# Editing a minibinder against ubiquitin-related modifier 1

A glutamate sits on a helix of ubiquitin-related modifier 1, forming an acidic patch with two nearby aspartates. Beside it, strands bearing leucine and valine offer a greasy surface. An 86-residue minibinder meets this site with its first and third helices. All structures and outcomes here are computed predictions, and none comes from an assay.

Target: MSSKAKLEEIPITVDFSGGLEMLFDNQRRHSISLPAKDTEGKPVTIAFLIDYICKKLMKDPRTDLFVLDNHIRPGILVLINDADWELEGEEAYEIQPNDNILFVSTLHGG

Starting binder: DEEAEEIIEELLRFFLRMLLFFKELAESEDNEEELIRFFRFFSIIFPIIIDFIEENGEENEEFERIFKIIYKRAERYYEEYERRNQ

A model of the two together, with the target as the first chain:
């Protein structure tokens, strides 16, 4: 298998759990393809993915239940291939082909 | 087992909130006694939660993994606090 050079799109899986799937018409798992680079020519990151999710996947208009001040809300747990994103670089993690990204939170009204 | 799932989700909500508070506590000074008490609480409750999840079927393996991540985060925050305050 060659390196990932010249990949134009990156297939990934995005999952929502803990009640967060309610913002996505109760669809837990999303198989999507991301561009390999953003509009500035930089490798796409979790930050790019969060924006993509809000603009392309979310079915509920209440984006403030997912993003606050252009960052994921505090209290949402993010796992990258079953690892805590705190150990992987958080928003700056460069997404790789076939990554599995899990977002976990409860949408408790309190 | 809808009841078990509801219980697990309530526990998840509780622990996610407690983890945020624990992080704030670990980043503050002069909170060693409270930090130790919270970490001990996590350590006591964690295996009880894992046992509960395991008793309610393999379909809850994801939640088991999530709770393990939460506990490991709390452990990291505590260890970082100890390194700073030795």
């Amino acid at each position: 298998m060659s390196s990932k050079a010249k990949l134009e799109e990156i297939p990934i899986t995005v999952d929502f759990s803990g009640g967060l799937e309610m913002l996505f018409d109760n669809q837990r798992r999303h198989s999507i393809s991301l561009p390999a680079k953003d509009t500035e020519g930089k490798p796409v990151t979790i930050a790019f993915l969060i924006d993509y999710i809000c603009k392309k996947l979310m079915k509920d208009p209440r984006t403030d239940l997912f993003v606050l001040d252009n960052h994921i809300r505090p209290g949402i747990l993010v796992l990258i291939n079953d690892a805590d994103w705190e150990l992987e670089g958080e928003e700056a993690y460069e997404i790789q082909p076939n990554d599995n990204i899990l977002f976990v939170s409860t949408l408790h009204g309190g | 087992d809808e009841e078990a799932e509801e219980i697990i989700e309530e526990l998840l909500r509780f622990f996610l909130r407690m983890l945020l508070f624990f992080k704030e506590l670990a980043e503050s000074e002069d909170n060693e006694e409270e930090l130790i008490r919270f970490f001990r609480f996590f350590s006591i409750i964690f295996p009880i939660i894992i046992d509960f999840i395991e008793e309610n079927g393999e379909e809850n393996e994801e939640f088991e993994r999530i709770f393990k991540i939460i506990y490991k985060r709390a452990e990291r925050y505590y260890e970082e606090y100890e390194r700073r305050n030795q």

Each trial edits the best binder so far, called the reference, and is compared with it.

## What do D1S, K68R and I69V do?

By the model, this variant is more likely to bind. The smaller V69 on helix 3 still rests against target L77, L79 and D84, while binder positions 1 and 68 make no lasting contact. Binder R65 stops packing against target D82. These contacts leave the gain unexplained, but all three edits enter the reference.

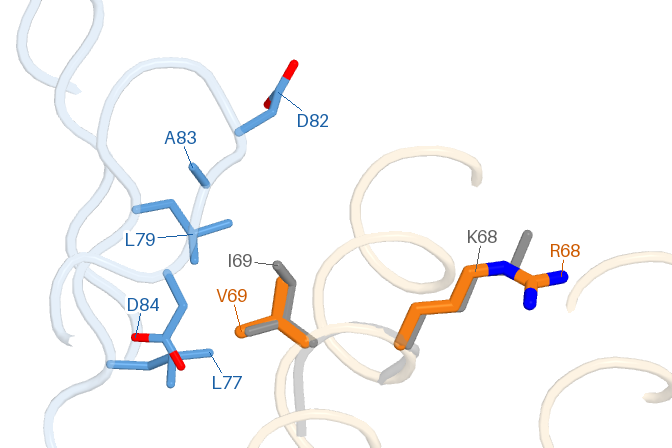
I69V and K68R near target L77, L79 and D84, with old side chains gray, new ones orange and target residues blue. Here and below, any dashes link polar atoms that lie close in one sampled model; the description keeps to bonds found in a majority of the models.

## How do I36V and I70M fare?

The predicted chance of binding holds about level, so the reference stays. Methionine settles against target L77, which isoleucine only grazes, with no evident benefit. Binder position 36 remains out of contact.

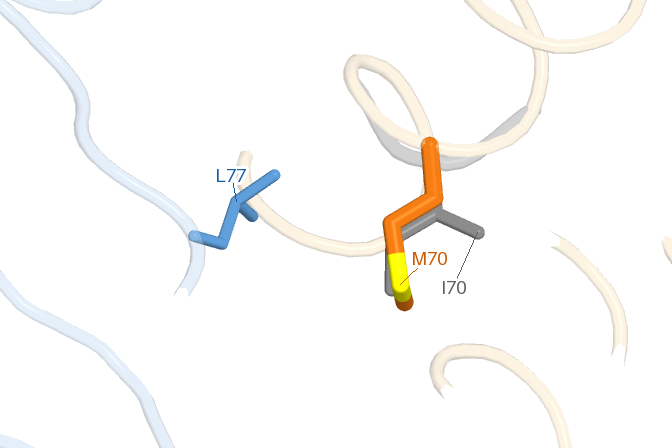
I70M beside target L77.

## What follows from E9D, L12A and E62D?

Binding becomes far less likely in the model. Binder D62 keeps the hydrogen bond to target S17 and the salt bridge to R28, but no longer reaches L102. Binder positions 9 and 12 trade faint contacts around target G18, V104 and T106. Shorter side chains may loosen the fit, though no edit is isolated.

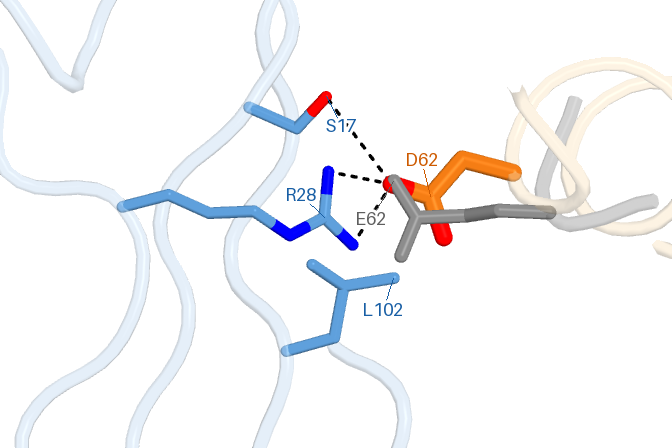
E62D with target S17, R28 and L102.

## What about I66Y, R73K and Y77R?

The model finds this design far less likely to bind and cannot place it reliably. In the reference, binder I66 lies against target L102 and V104, while binder R73 and Y77 engage target E86. Tyrosine may crowd the greasy strands, and the other edits may disturb the acidic patch.

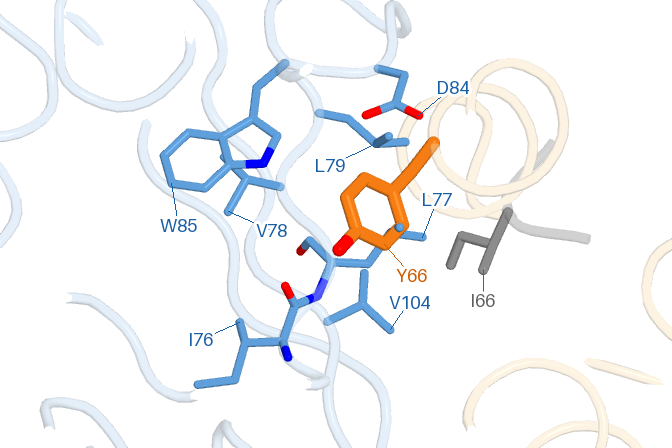
I66Y laid onto the reference pose, near target L77, L79 and V104.

## Do I66W, R76N and Y77K change the picture?

Predicted binding is again far less likely, with no dependable pose. Tryptophan may be too bulky for the space over target L102 and V104. Asparagine also lacks the charge that pairs binder R76 with target D84 and E86, so the cause is uncertain.

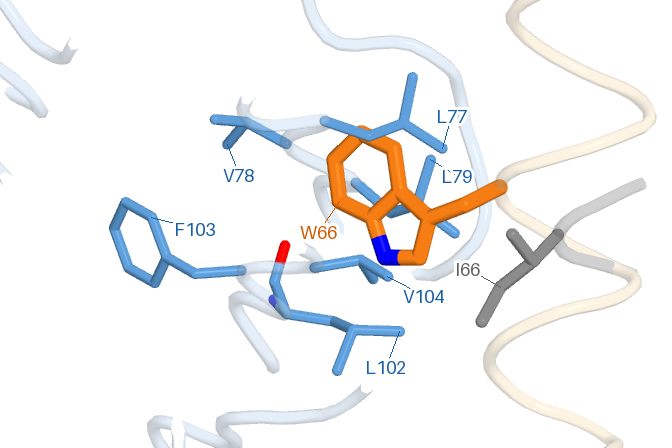
I66W overlaid on the reference pose, by target L102 and V104.

## How does I70M do alongside Y77K?

The pair is far less likely to bind, by the model. Binder K77 forms a salt bridge with target E86, replacing tyrosine's hydrogen bond and packing. Binder M70 again meets target L77. Since that edit made little difference alongside I36V, suspicion falls on Y77K: a charge seems a poor substitute for the ring.

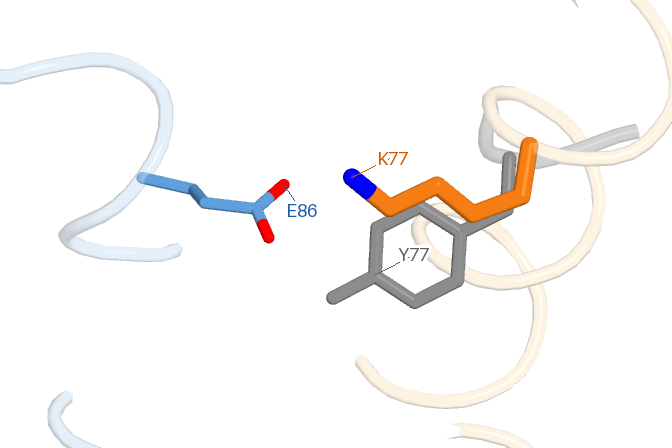
Y77K next to target E86.

## Where do F63I and R76M lead?

They make predicted binding far less likely. Binder M76 touches target E86 but gives up arginine's salt bridges and its contact with target L87. Target S17 loses both its light touch from binder position 63 and its hydrogen bond with binder E62. The missing positive charge is one plausible cause.

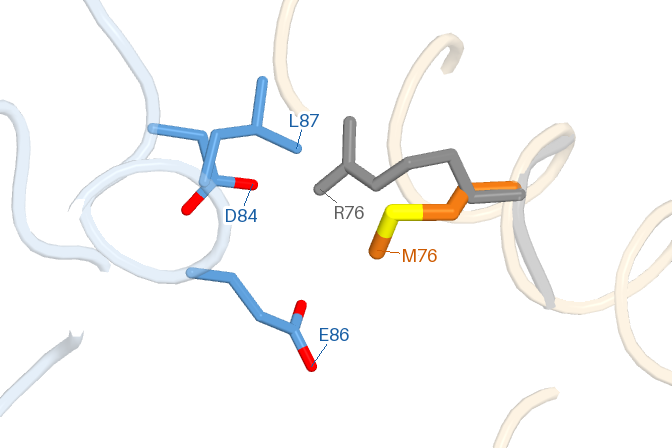
R76M with target D84, E86 and L87.

## What happens with R17Y and V69K?

The modelled likelihood of binding drops sharply, and no trustworthy pose emerges. Binder R17 only brushes the target's tail in the reference, whereas V69 sits against target L77 and L79. Burying a charge between those leucines is probably costly, even with target D84 nearby.

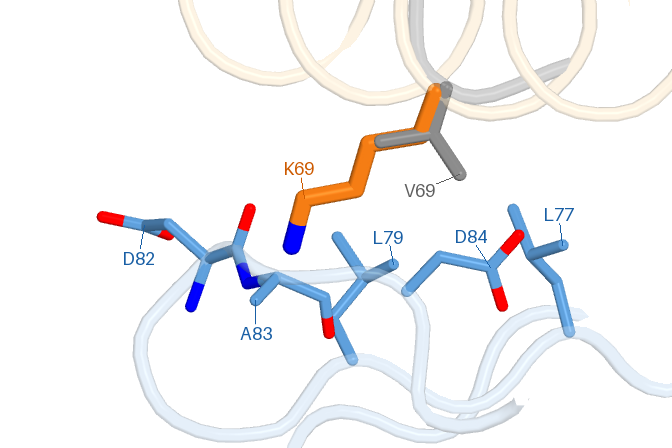
V69K placed on the reference pose, among target L77, L79 and D84.

## What comes of R13A and R65I?

The model rates this design more likely to bind, and both edits carry forward. Binder A13 keeps contact with target T106 but lets go of H108. Binder I65 leans on target D82 where arginine formed a salt bridge. Both arginines appear dispensable, though either edit could supply the gain.

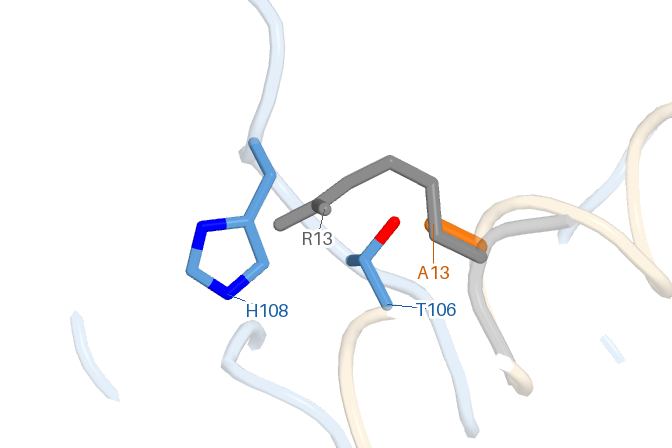
R13A beside target T106 and H108.

## Do E2P, F38L and F52Y matter?

This variant is about as likely to bind as the reference, by the model, and is not kept. None of these binder positions holds a contact with the target before or after, which fits the result.

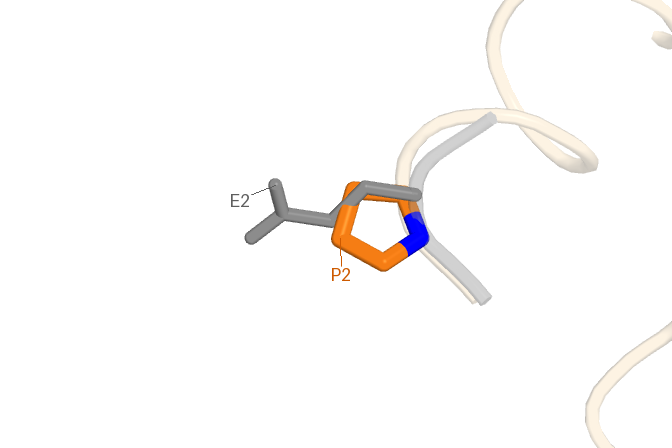
E2P, with no target residue close enough to draw.

## How do L12K, A13V and R76K play out?

Together they leave the binder far less likely to bind in the prediction. Binder K12 abandons leucine's packing on target V104 and T106, hydrogen-bonding to target S17 but approaching the like-charged R28. Binder K76 bridges only to target E86, losing D84 and L87. These costs may outweigh the wider contact of binder V13 with target G18, T106 and H108.

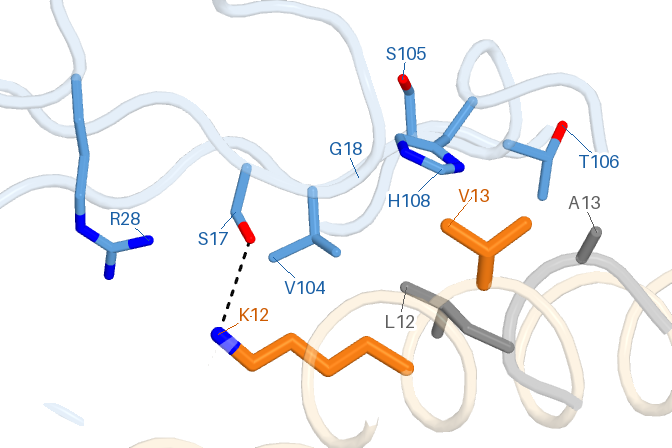
L12K and A13V near target S17, R28, V104 and T106.

## What is the effect of E24Y and E62K?

The model sees little change in the chance of binding, and the reference stands. Binder position 24 stays out of contact, while K62 loses the glutamate's contacts with target S17, R28 and L102. Binder E5 picks up a salt bridge to target R28, which may compensate.

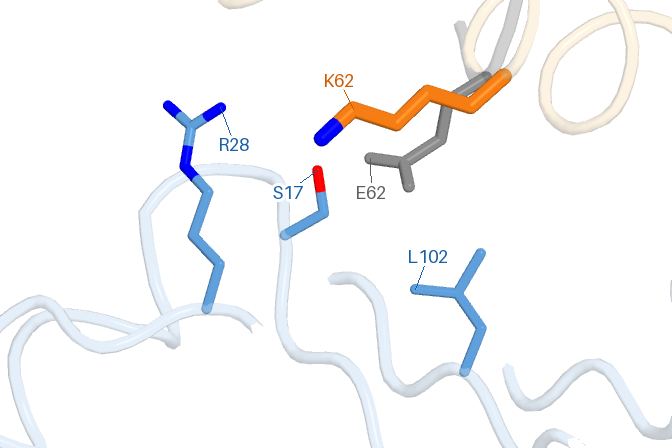
E62K with target S17, R28 and L102.

## What do A13L and R73Y bring?

The result is far less likely to bind, according to the model, and its placement is uncertain. Tyrosine cannot reproduce the salt bridges from binder R73 to target D84 and E86. Leucine also adds bulk near target T106, so either edit could contribute.

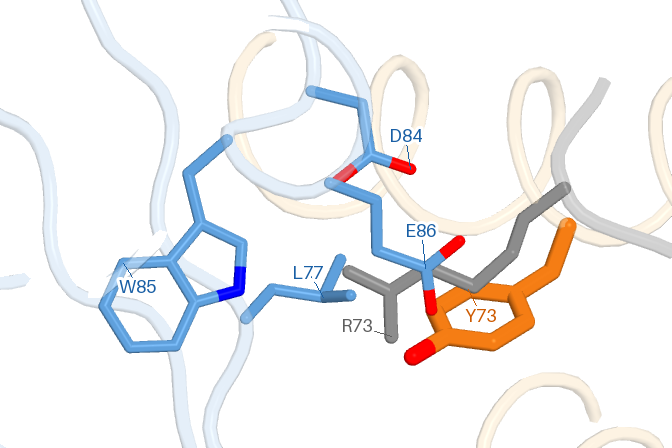
R73Y set onto the reference pose, near target D84 and E86.

## And A13L with I66F and R76A?

Modelled binding is far less likely here too, without a reliable pose. As in earlier trials, a ring at binder position 66 may crowd the strands, while alanine removes a charge facing the acidic patch. The part played by A13L cannot be separated.

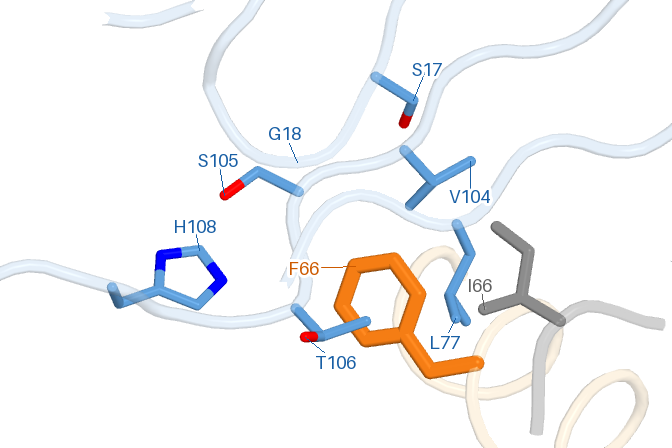
I66F near target L77 and V104.

## How do L20N and Y77W compare with the reference?

They are less likely to bind, by the model. Binder W77 preserves both the hydrogen bond and the packing with target E86. Binder N20, however, loses leucine's contact with target P74 and G75, making it the likelier cause.

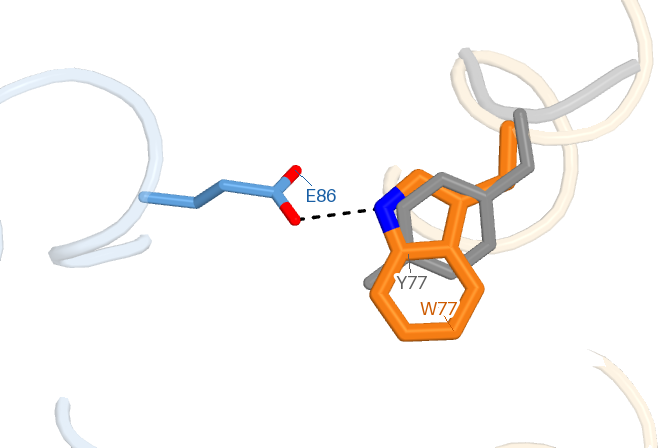
Y77W beside target E86.

## What happens under A13L, E62H and R73F?

The computed chance of binding falls steeply, leaving no credible pose to inspect. Binder position 62 has already tolerated lysine alongside E24Y, which points toward the lost charge at 73 or the recurring A13L.

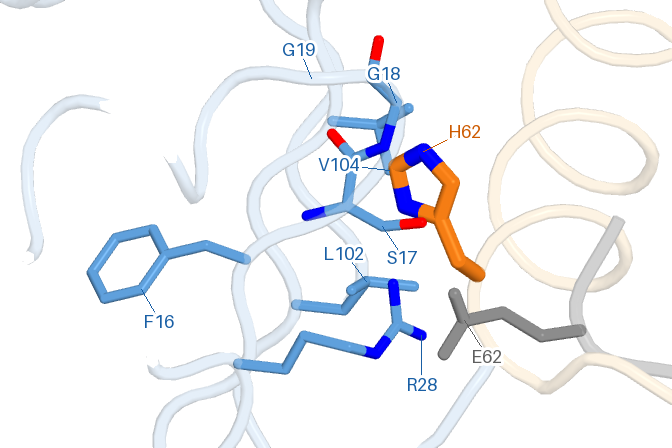
E62H superimposed on the reference pose, near target S17, R28 and L102.

## Where do L19A, L20G and I70V leave the binder?

It is far less likely to bind, the model predicts. Binder G20 has no side chain to cover target P74 and G75, and may also destabilize helix 1. Binder position 19 still makes no steady contact, and V70 only skims target L77, as isoleucine does.

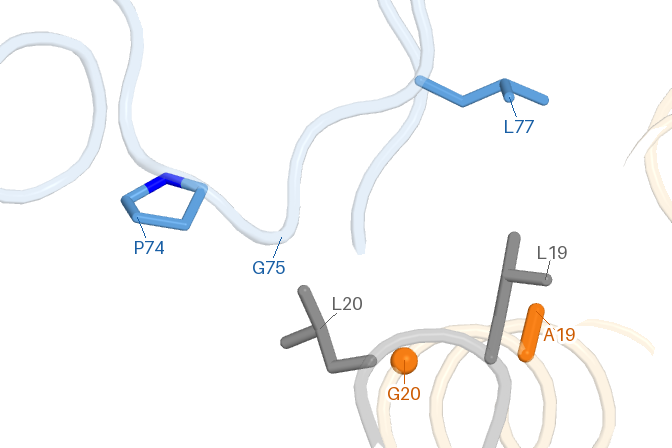
L20G and L19A with target P74, G75 and L77.

## The design with D1S, R13A, R65I, K68R and I69V

The best design carries these five edits. By the model, it is far more likely to bind than the start, and its interface is predicted with confidence.

Final binder: SEEAEEIIEELLAFFLRMLLFFKELAESEDNEEELIRFFRFFSIIFPIIIDFIEENGEENEEFEIIFRVIYKRAERYYEEYERRNQ

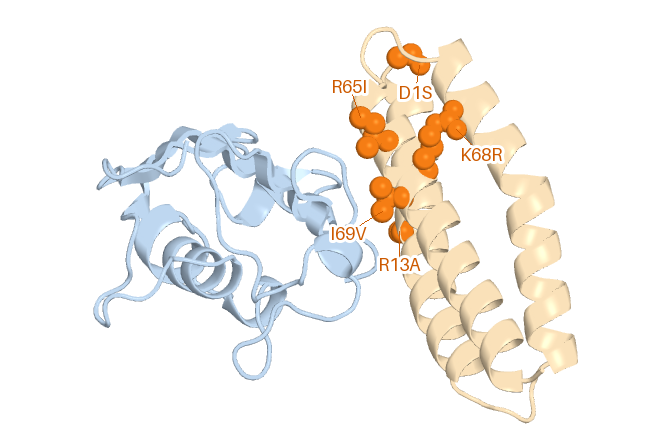
The final complex, with the target pale blue, the binder pale orange and side chains that differ from the start as orange spheres.

## What this target wants

At the target's acidic D84 and E86, the predictions favor arginines at binder positions 73 and 76, with a hydrogen-bonding aromatic residue at 77. Over the target's L77, L79, L102 and V104, they favor the binder's compact, hydrophobic I66 and V69. Helix 1 completes the interface, with binder L12 against target V104 and T106, and binder L20 against target P74 and G75.

Some salt bridges seem optional. Binder position 65 accepts isoleucine alongside alanine at 13, and E62 appears replaceable when another glutamate reaches target R28.

Because the edits come in groups, the cautions are inferences. The predictions disfavor binders with rings at 66, lysine at 12, 69 or 77, leucine at 13, a polar or absent side chain at 20, or the loss of either arginine facing the acidic patch.